The target was the FAD assembly factor SdhE from Commensalibacter.

Target sequence: MDQKENMMDLEIRKRRVLYQANHRGTYEADLMIGRFASEYVPAMDEQELDVLEHIMSFDDADLTLWLTGFKEIPTSLNSPMIQKMCDFAKTIHSKA

Starting minibinder sequence: PEREALARFIKRQAERDPEIRRNVVRRSADAVLELRRTGDFEGLSPEAKAALRLARDFPDEVRRELRQ

Predicted structure:
């Protein structure tokens, strides 16, 4: 479904998601979530954005613990998306 | 800076939440075993290095985990 209006709405949504991901308010969350979004959001479709936005709706404390592996990810959030975020977080912390 | 901030955050969570503390202890014990096998601290993942640093706060629990 690639109608002209849907493409416009999707691009606006991506900009909003990128802004939200990069303005979390902690150094750790900006690195893990903001840089992940900057890398991957441009190529996402609506379903991927739905999943990412759902994950991003949780508290930064929980997200930080889940993405670094110090807290077990709830079964309802197990998805290719959150696994990709975990893998990305490992690369960010290894470079730092 | 980044590693220190993450470690401080994880330490605070482990002090308040027994589940987080158990996970830190388990990962710290795993990192100790990996370090014993390889002899290579710099080859540990960033998470394993963080876990080793955090193990200083829970030494008896890590020792107990290593006996299992």
């Amino acid at each position: 479904m690639d109608q002209k209006e849907n493409m416009m709405d999707l691009e606006i949504r991506k900009r909003r998601v990128l802004y939200q991901a990069n303005h979390r308010g902690t150094y750790e969350a900006d690195l893990m979530i903001g840089r992940f979004a900057s890398e991957y959001v441009p190529a996402m479709d609506e379903q991927e954005l739905d999943v990412l936005e759902h994950i991003m709706s949780f508290d930064d404390a929980d997200l930080t613990l889940w993405l670094t592996g110090f807290k077990e990810i709830p079964t309802s959030l197990n998805s290719p998306m959150i696994q990709k975020m975990c893998d990305f977080a490992k690369t960010i912390h290894s470079k730092a | 800076p980044e590693r220190e901030a993450l470690a401080r955050f994880i330490k605070r969570q482990a002090e308040r939440d027994p589940e987080i503390r158990r996970n830190v202890v388990r990962r710290s014990a795993d990192a100790v075993l990996e370090l014993r096998r390889t002899g290579d601290f710099e080859g540990l993942s960033p998470e394993a290095k963080a876990a080793l640093r955090l193990a200083r706060d829970f030494p008896d629990e890590v020792r107990r985990e290593l006996r299992q």

Nothing was measured in a lab: both the structures and the effect of each mutation were computed predictions.

## Step 1: position 47

Mutating E to D at position 47, in the binder's third helix, left predicted binding essentially unchanged. The glutamate had rested against target K90, while the shorter aspartate only grazed target T68 and K90. With the negative charge preserved, the extra reach of glutamate apparently mattered little. The starting design remained the running best.

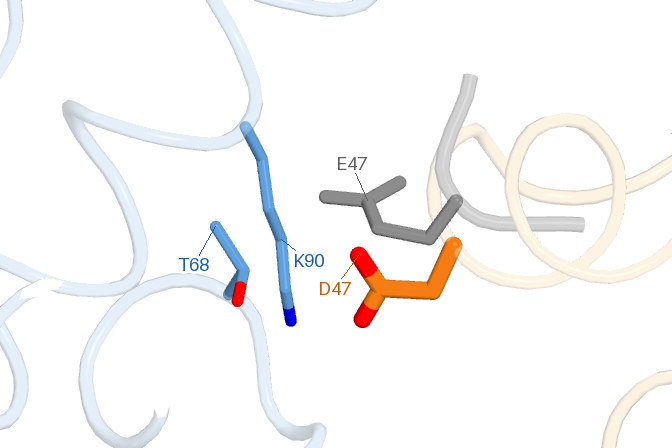
E to D at position 47 beside target T68 and K90, with the old side chain in gray, the new one in orange and target residues in blue. These views use one predicted model apiece and draw its polar contacts as dashes; the discussion ignores those that don't recur across predictions.

## Step 2: position 6

L to K at position 6, in the first helix, was predicted to be deleterious and was dropped. Leucine had lain against target T68 and H93. The lysine could not be placed reliably, so its contacts were unknown; a charged group may have been costly where a nonpolar side chain had met the target.

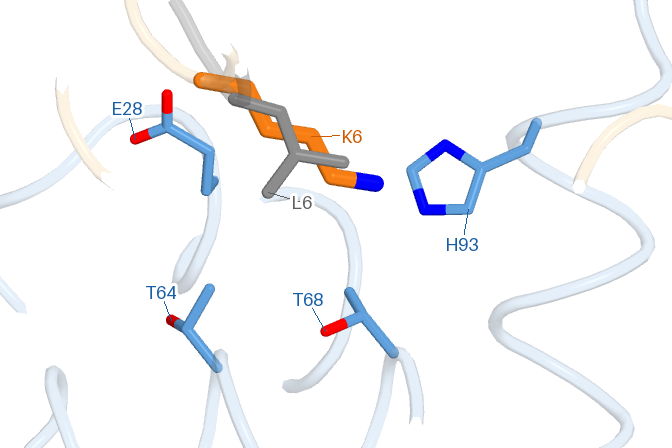
L to K at position 6, with target E28, T64, T68 and H93.

## Step 3: position 47

E to I at position 47 improved predicted binding. Isoleucine kept the contact with target K90 and also reached target T68 and F70, although binder E2 parted from target L31. A branched hydrocarbon probably suited the threonine methyl group and the phenylalanine ring better than either acid had. This variant became the running best.

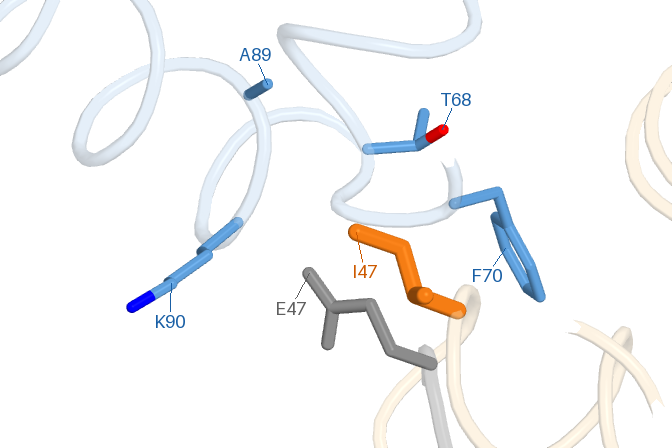
E to I at position 47, with target T68, F70, A89 and K90.

## Step 4: position 46

The calculation favored P to L at position 46, at the start of the third helix, and the mutation was carried forward. Proline had touched target H93 and S94. Leucine instead sat against target I92 and formed a main-chain hydrogen bond with it. Proline has no amide hydrogen to donate, so replacing it plausibly helped the backbone pair with this target loop.

Elsewhere, binder E2 gained a salt bridge to target R35 and binder A5 met target Y27, while binder I20 left target K71 and binder L54 left target F70.

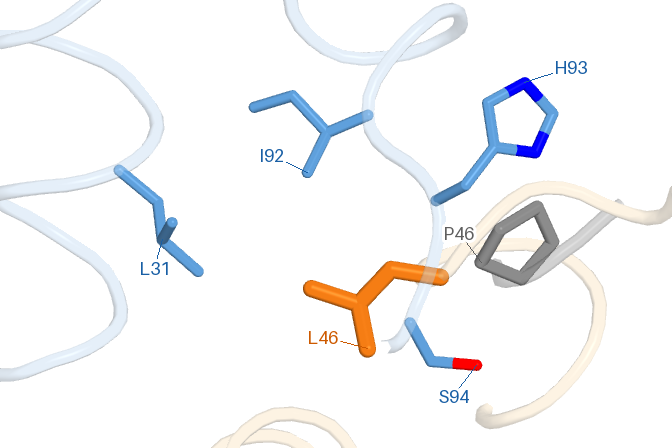
P to L at position 46, with target L31, I92, H93 and S94.

## Step 5: position 46

L to I at position 46 was predicted to be neutral. Isoleucine preserved both the backbone hydrogen bond and the packing with target I92, and also touched target S94. The site seemed to accept either branching pattern in an aliphatic residue with a free backbone amide. Leucine stayed in the running best.

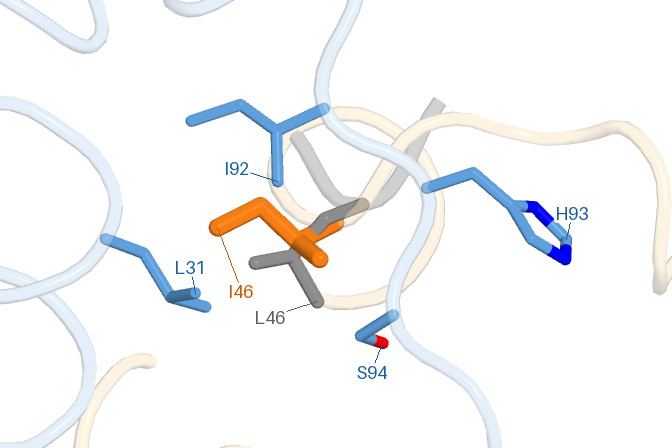
L to I at position 46, with target L31, I92, H93 and S94.

## Step 6: position 24

With V to L at position 24, in the second helix, predicted binding was reduced. Both side chains contacted target F70, but in the variant binder I47 lost touch with that ring and binder G43 lost a hydrogen bond to target H93. The longer leucine may have disturbed the fit around target F70, so valine was kept.

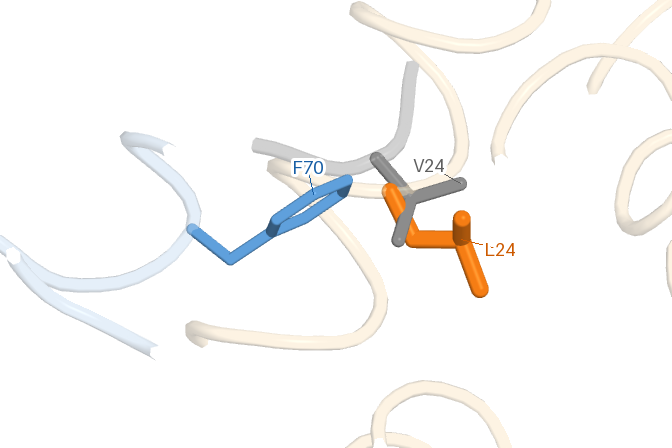
V to L at position 24, with target F70.

## Step 7: position 9

F to M at position 9, in the first helix, was strongly disfavored by the calculation and was discarded. Phenylalanine had covered A61, T64 and L65 on a target helix; methionine no longer reached target A61. Nearby, binder E2 lost target L31 and R35, and binder A5 lost target Y27. A slim, flexible chain was probably a poor substitute for a broad, rigid ring on this surface.

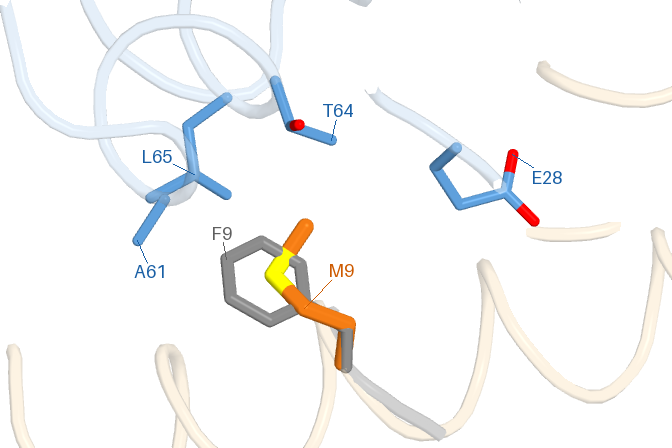
F to M at position 9, with target E28, A61, T64 and L65.

## Step 8: position 9

F to H at position 9 reduced predicted binding. Histidine held on to target A61 but gave up target T64 and L65, suggesting that a smaller, polar ring matched this largely nonpolar patch less well. The direct contacts did not explain why methionine had fared worse still. Phenylalanine was retained.

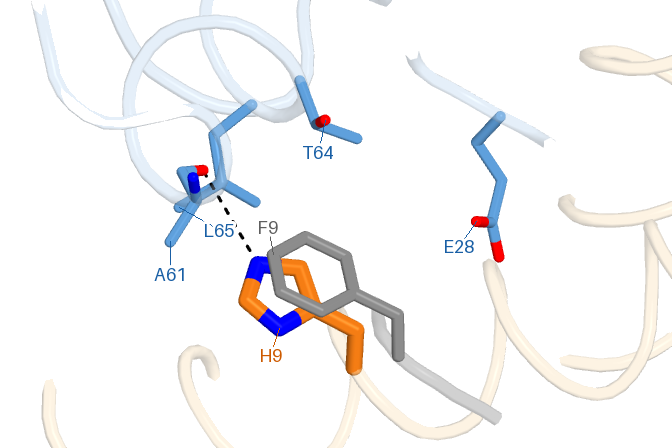
F to H at position 9, with target E28, A61, T64 and L65.

## Step 9: position 13

Predicted binding was about the same after Q to A at position 13, in the first helix. Alanine touched target L65 as glutamine had, so the side-chain amide appeared dispensable. The salt bridge from binder E2 to target R35 disappeared without evident cost. The running best kept glutamine.

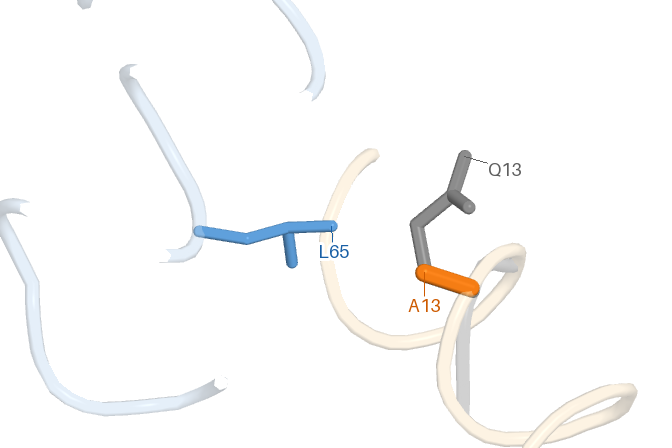
Q to A at position 13, with target L65.

## Step 10: position 45

S to V at position 45, in the loop before the third helix, was predicted to be highly deleterious. Serine had only brushed target K90, I92 and H93, and the valine's placement was too uncertain for contacts to explain the result. Serine often caps the start of a helix through its hydroxyl, which valine lacks, so the cost may have arisen within the binder. Serine stayed.

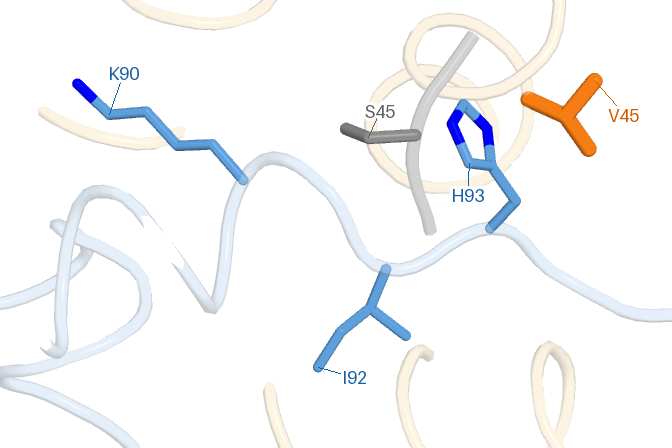
S to V at position 45, with the variant overlaid on the earlier design's pose beside target K90, I92 and H93.

## Step 11: position 24

V to W at position 24 greatly reduced predicted binding and was not kept. Tryptophan still met target F70, but binder A51 lost its contact with that residue, and binder E2 lost its salt bridge to target R35. The bulky indole probably crowded a space where even leucine had seemed too large.

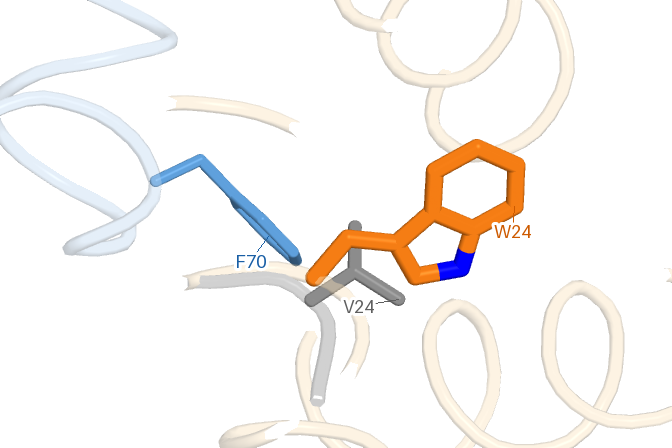
V to W at position 24, with target F70.

## Step 12: position 10

I to L at position 10, in the first helix, greatly improved predicted binding and gave a new running best. Both isomers leaned on target F70, so the direct contact alone did not explain the gain. Around the site, binder R27 gained a hydrogen bond to the backbone of target T68, binder I20 reached target K71, and binder L46 reached target L31. Binder E19 meanwhile lost target K71 and E72, and binder G43 lost target H93. Moving the branch one carbon outward may have let the helices settle better around target F70.

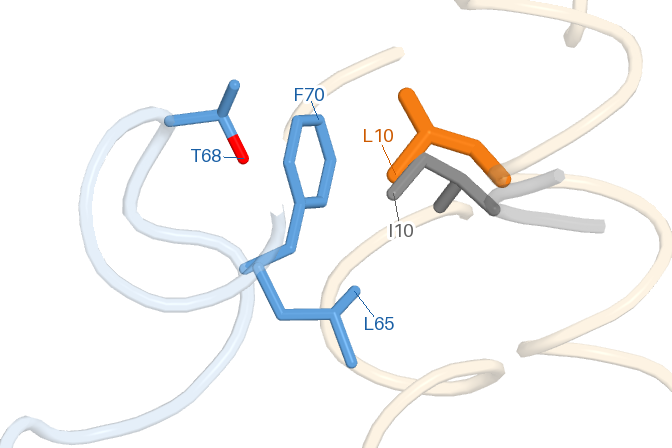
I to L at position 10, with target L65, T68 and F70.

## Step 13: position 20

The calculation strongly disfavored I to V at position 20, in the second helix. Isoleucine had spanned target L65 and K71, whereas valine reached only the former, and the binder shifted on the target. Binder D17 gained a salt bridge to target K71, but binder E2 lost target L31 and R35, and binder A5 lost target Y27. The penalty may have reflected this repositioning more than the missing carbon itself. Isoleucine was retained.

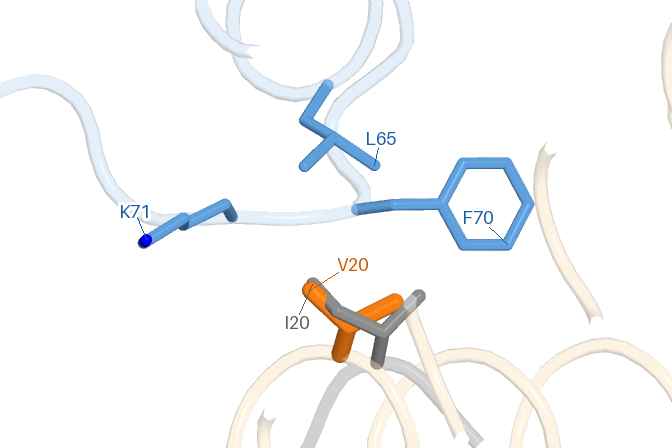
I to V at position 20, with target L65, F70 and K71.

## Step 14: position 46

L to P at position 46, a return to the starting residue, sharply reduced predicted binding. Leucine had contacted target L31, I92 and S94; proline touched only target H93, and the main-chain hydrogen bond to target I92 was gone. This supported the inference that the position needed a free amide and aliphatic reach. Leucine stayed.

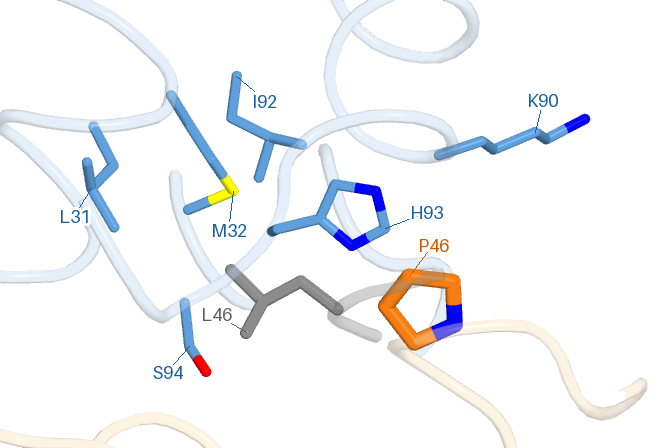
L to P at position 46, with target L31, M32, K90, I92, H93 and S94.

## Step 15: position 47

I to Q at position 47 was predicted to be strongly deleterious and was set aside. In the running best, isoleucine lay against target T68 and A89; glutamine lay against target T68 and F70. Next door, binder L46 lost target L31 and its backbone bond to target I92. Since glutamine is uncharged but polar, isoleucine's advantage probably came from its nonpolar shape, beyond simply removing a charge.

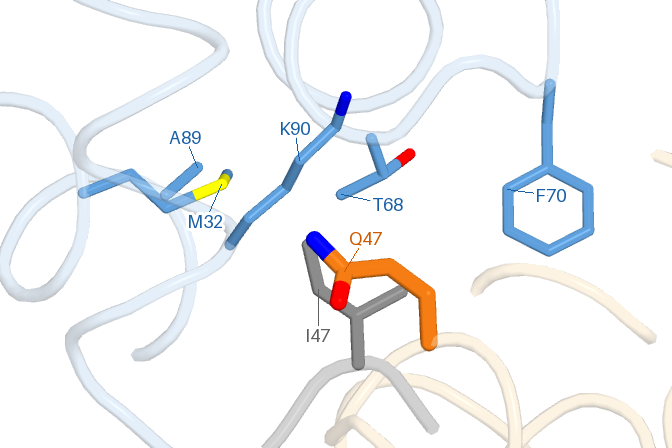
I to Q at position 47, with target M32, T68, F70, A89 and K90.

## Step 16: position 24

V to S at position 24 was disfavored by the calculation. Serine remained in contact with target F70, but its small, polar side chain presumably offered the ring less hydrophobic surface. Binder E19 also came near the like-charged target E72, and binder L46 lost target S94. Valine was kept, having outranked both larger and smaller replacements.

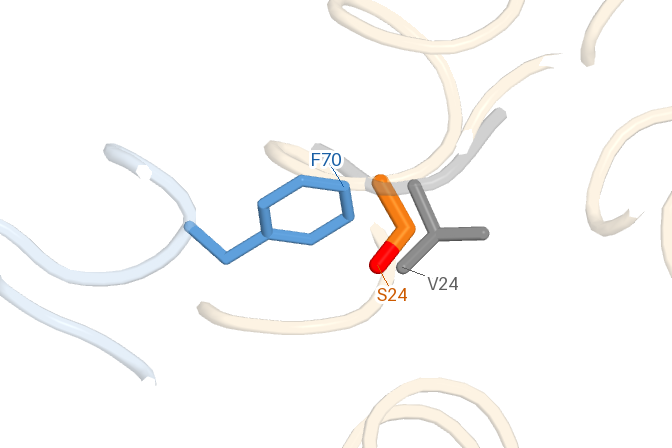
V to S at position 24, with target F70.

## Step 17: position 49

K to Y at position 49, in the third helix, was predicted to be beneficial and joined the running best. Lysine had only skimmed target H93 and S94, whereas tyrosine settled against target S94, its flat ring perhaps giving the loop a broader surface to rest on. The first helix's contacts changed too: binder L6 met target E28, binder E2 traded target L31 and R35 for Y27, and binder R3 approached the like-charged target K95.

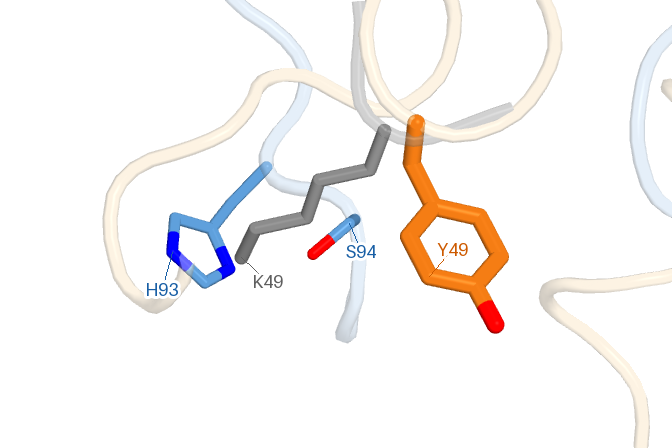
K to Y at position 49, with target H93 and S94.

## Step 18: position 20

I to V at position 20, now in the design carrying Y49, left predicted binding about unchanged. This time valine maintained the contacts with both target L65 and K71. Binder D17 formed a salt bridge to target K71, and binder E19 touched that lysine and hydrogen-bonded to the backbone of target E72. The contrast with step 13 suggested that valine was tolerated when the surrounding interface held its position. The running best kept isoleucine.

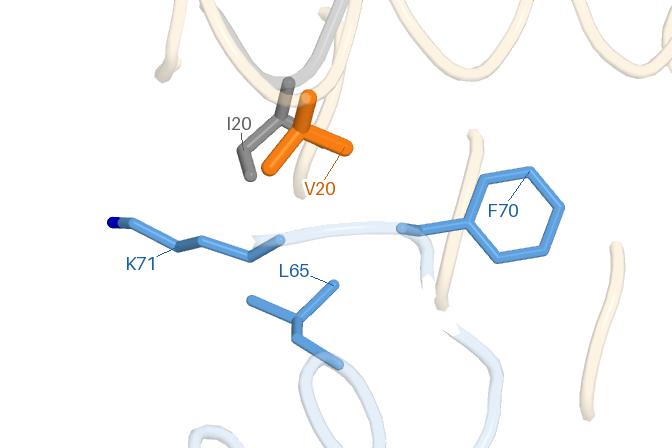
I to V at position 20, with target L65, F70 and K71.

## Step 19: position 10

L to F at position 10 reduced predicted binding, so leucine was retained. Phenylalanine extended beyond target F70 to target L65 and T68, but binder L6 lost its own contact with target T68. The ring may have intruded on its neighbor's space, touching more of the target while fitting less well.

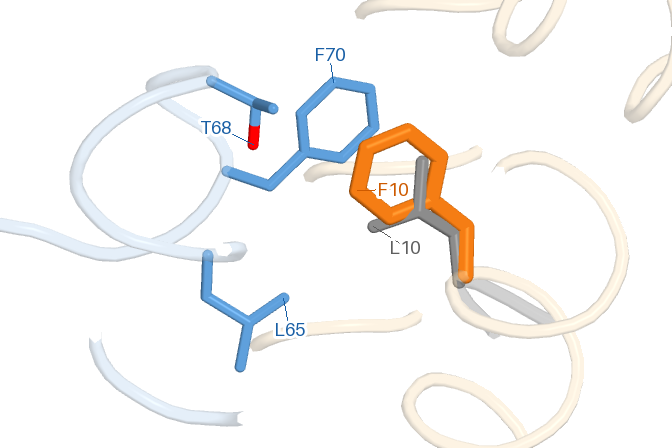
L to F at position 10, with target L65, T68 and F70.

## The overall best design

The best design combined I to L at position 10, P to L at position 46, E to I at position 47 and K to Y at position 49. Its predicted binding was greatly improved over the start, and its interface was modelled with confidence.

Final sequence: PEREALARFLKRQAERDPEIRRNVVRRSADAVLELRRTGDFEGLSLIAYAALRLARDFPDEVRRELRQ

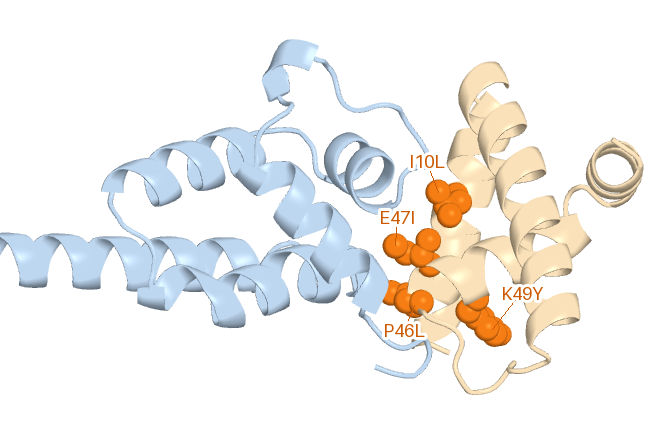
The whole final complex, with the target in pale blue, the binder in pale orange and side chains that differ from the start as orange spheres.

## What the predictions favored

The predictions favored closely sized nonpolar side chains around target F70: leucine over isoleucine or phenylalanine at binder position 10, and valine over leucine, tryptophan or serine at 24. Binder N23 and R27, never varied, hydrogen-bonded to the target backbone there. Along the target helix from A61 to T68, the preferred binder residues were phenylalanine at 9 and leucine at 6. Position 13 tolerated alanine, while isoleucine was more dependable than valine at 20.

Against the target stretch from A89 to S94, the calculation favored a binder with serine at 45, leucine or isoleucine at 46 with its backbone bonded to target I92, nonpolar isoleucine at 47 and tyrosine at 49. The choices it argued against included lysine at 6, methionine or histidine at 9, extra bulk at 10 or 24, valine at 45, proline at 46, and acidic or polar side chains at 47.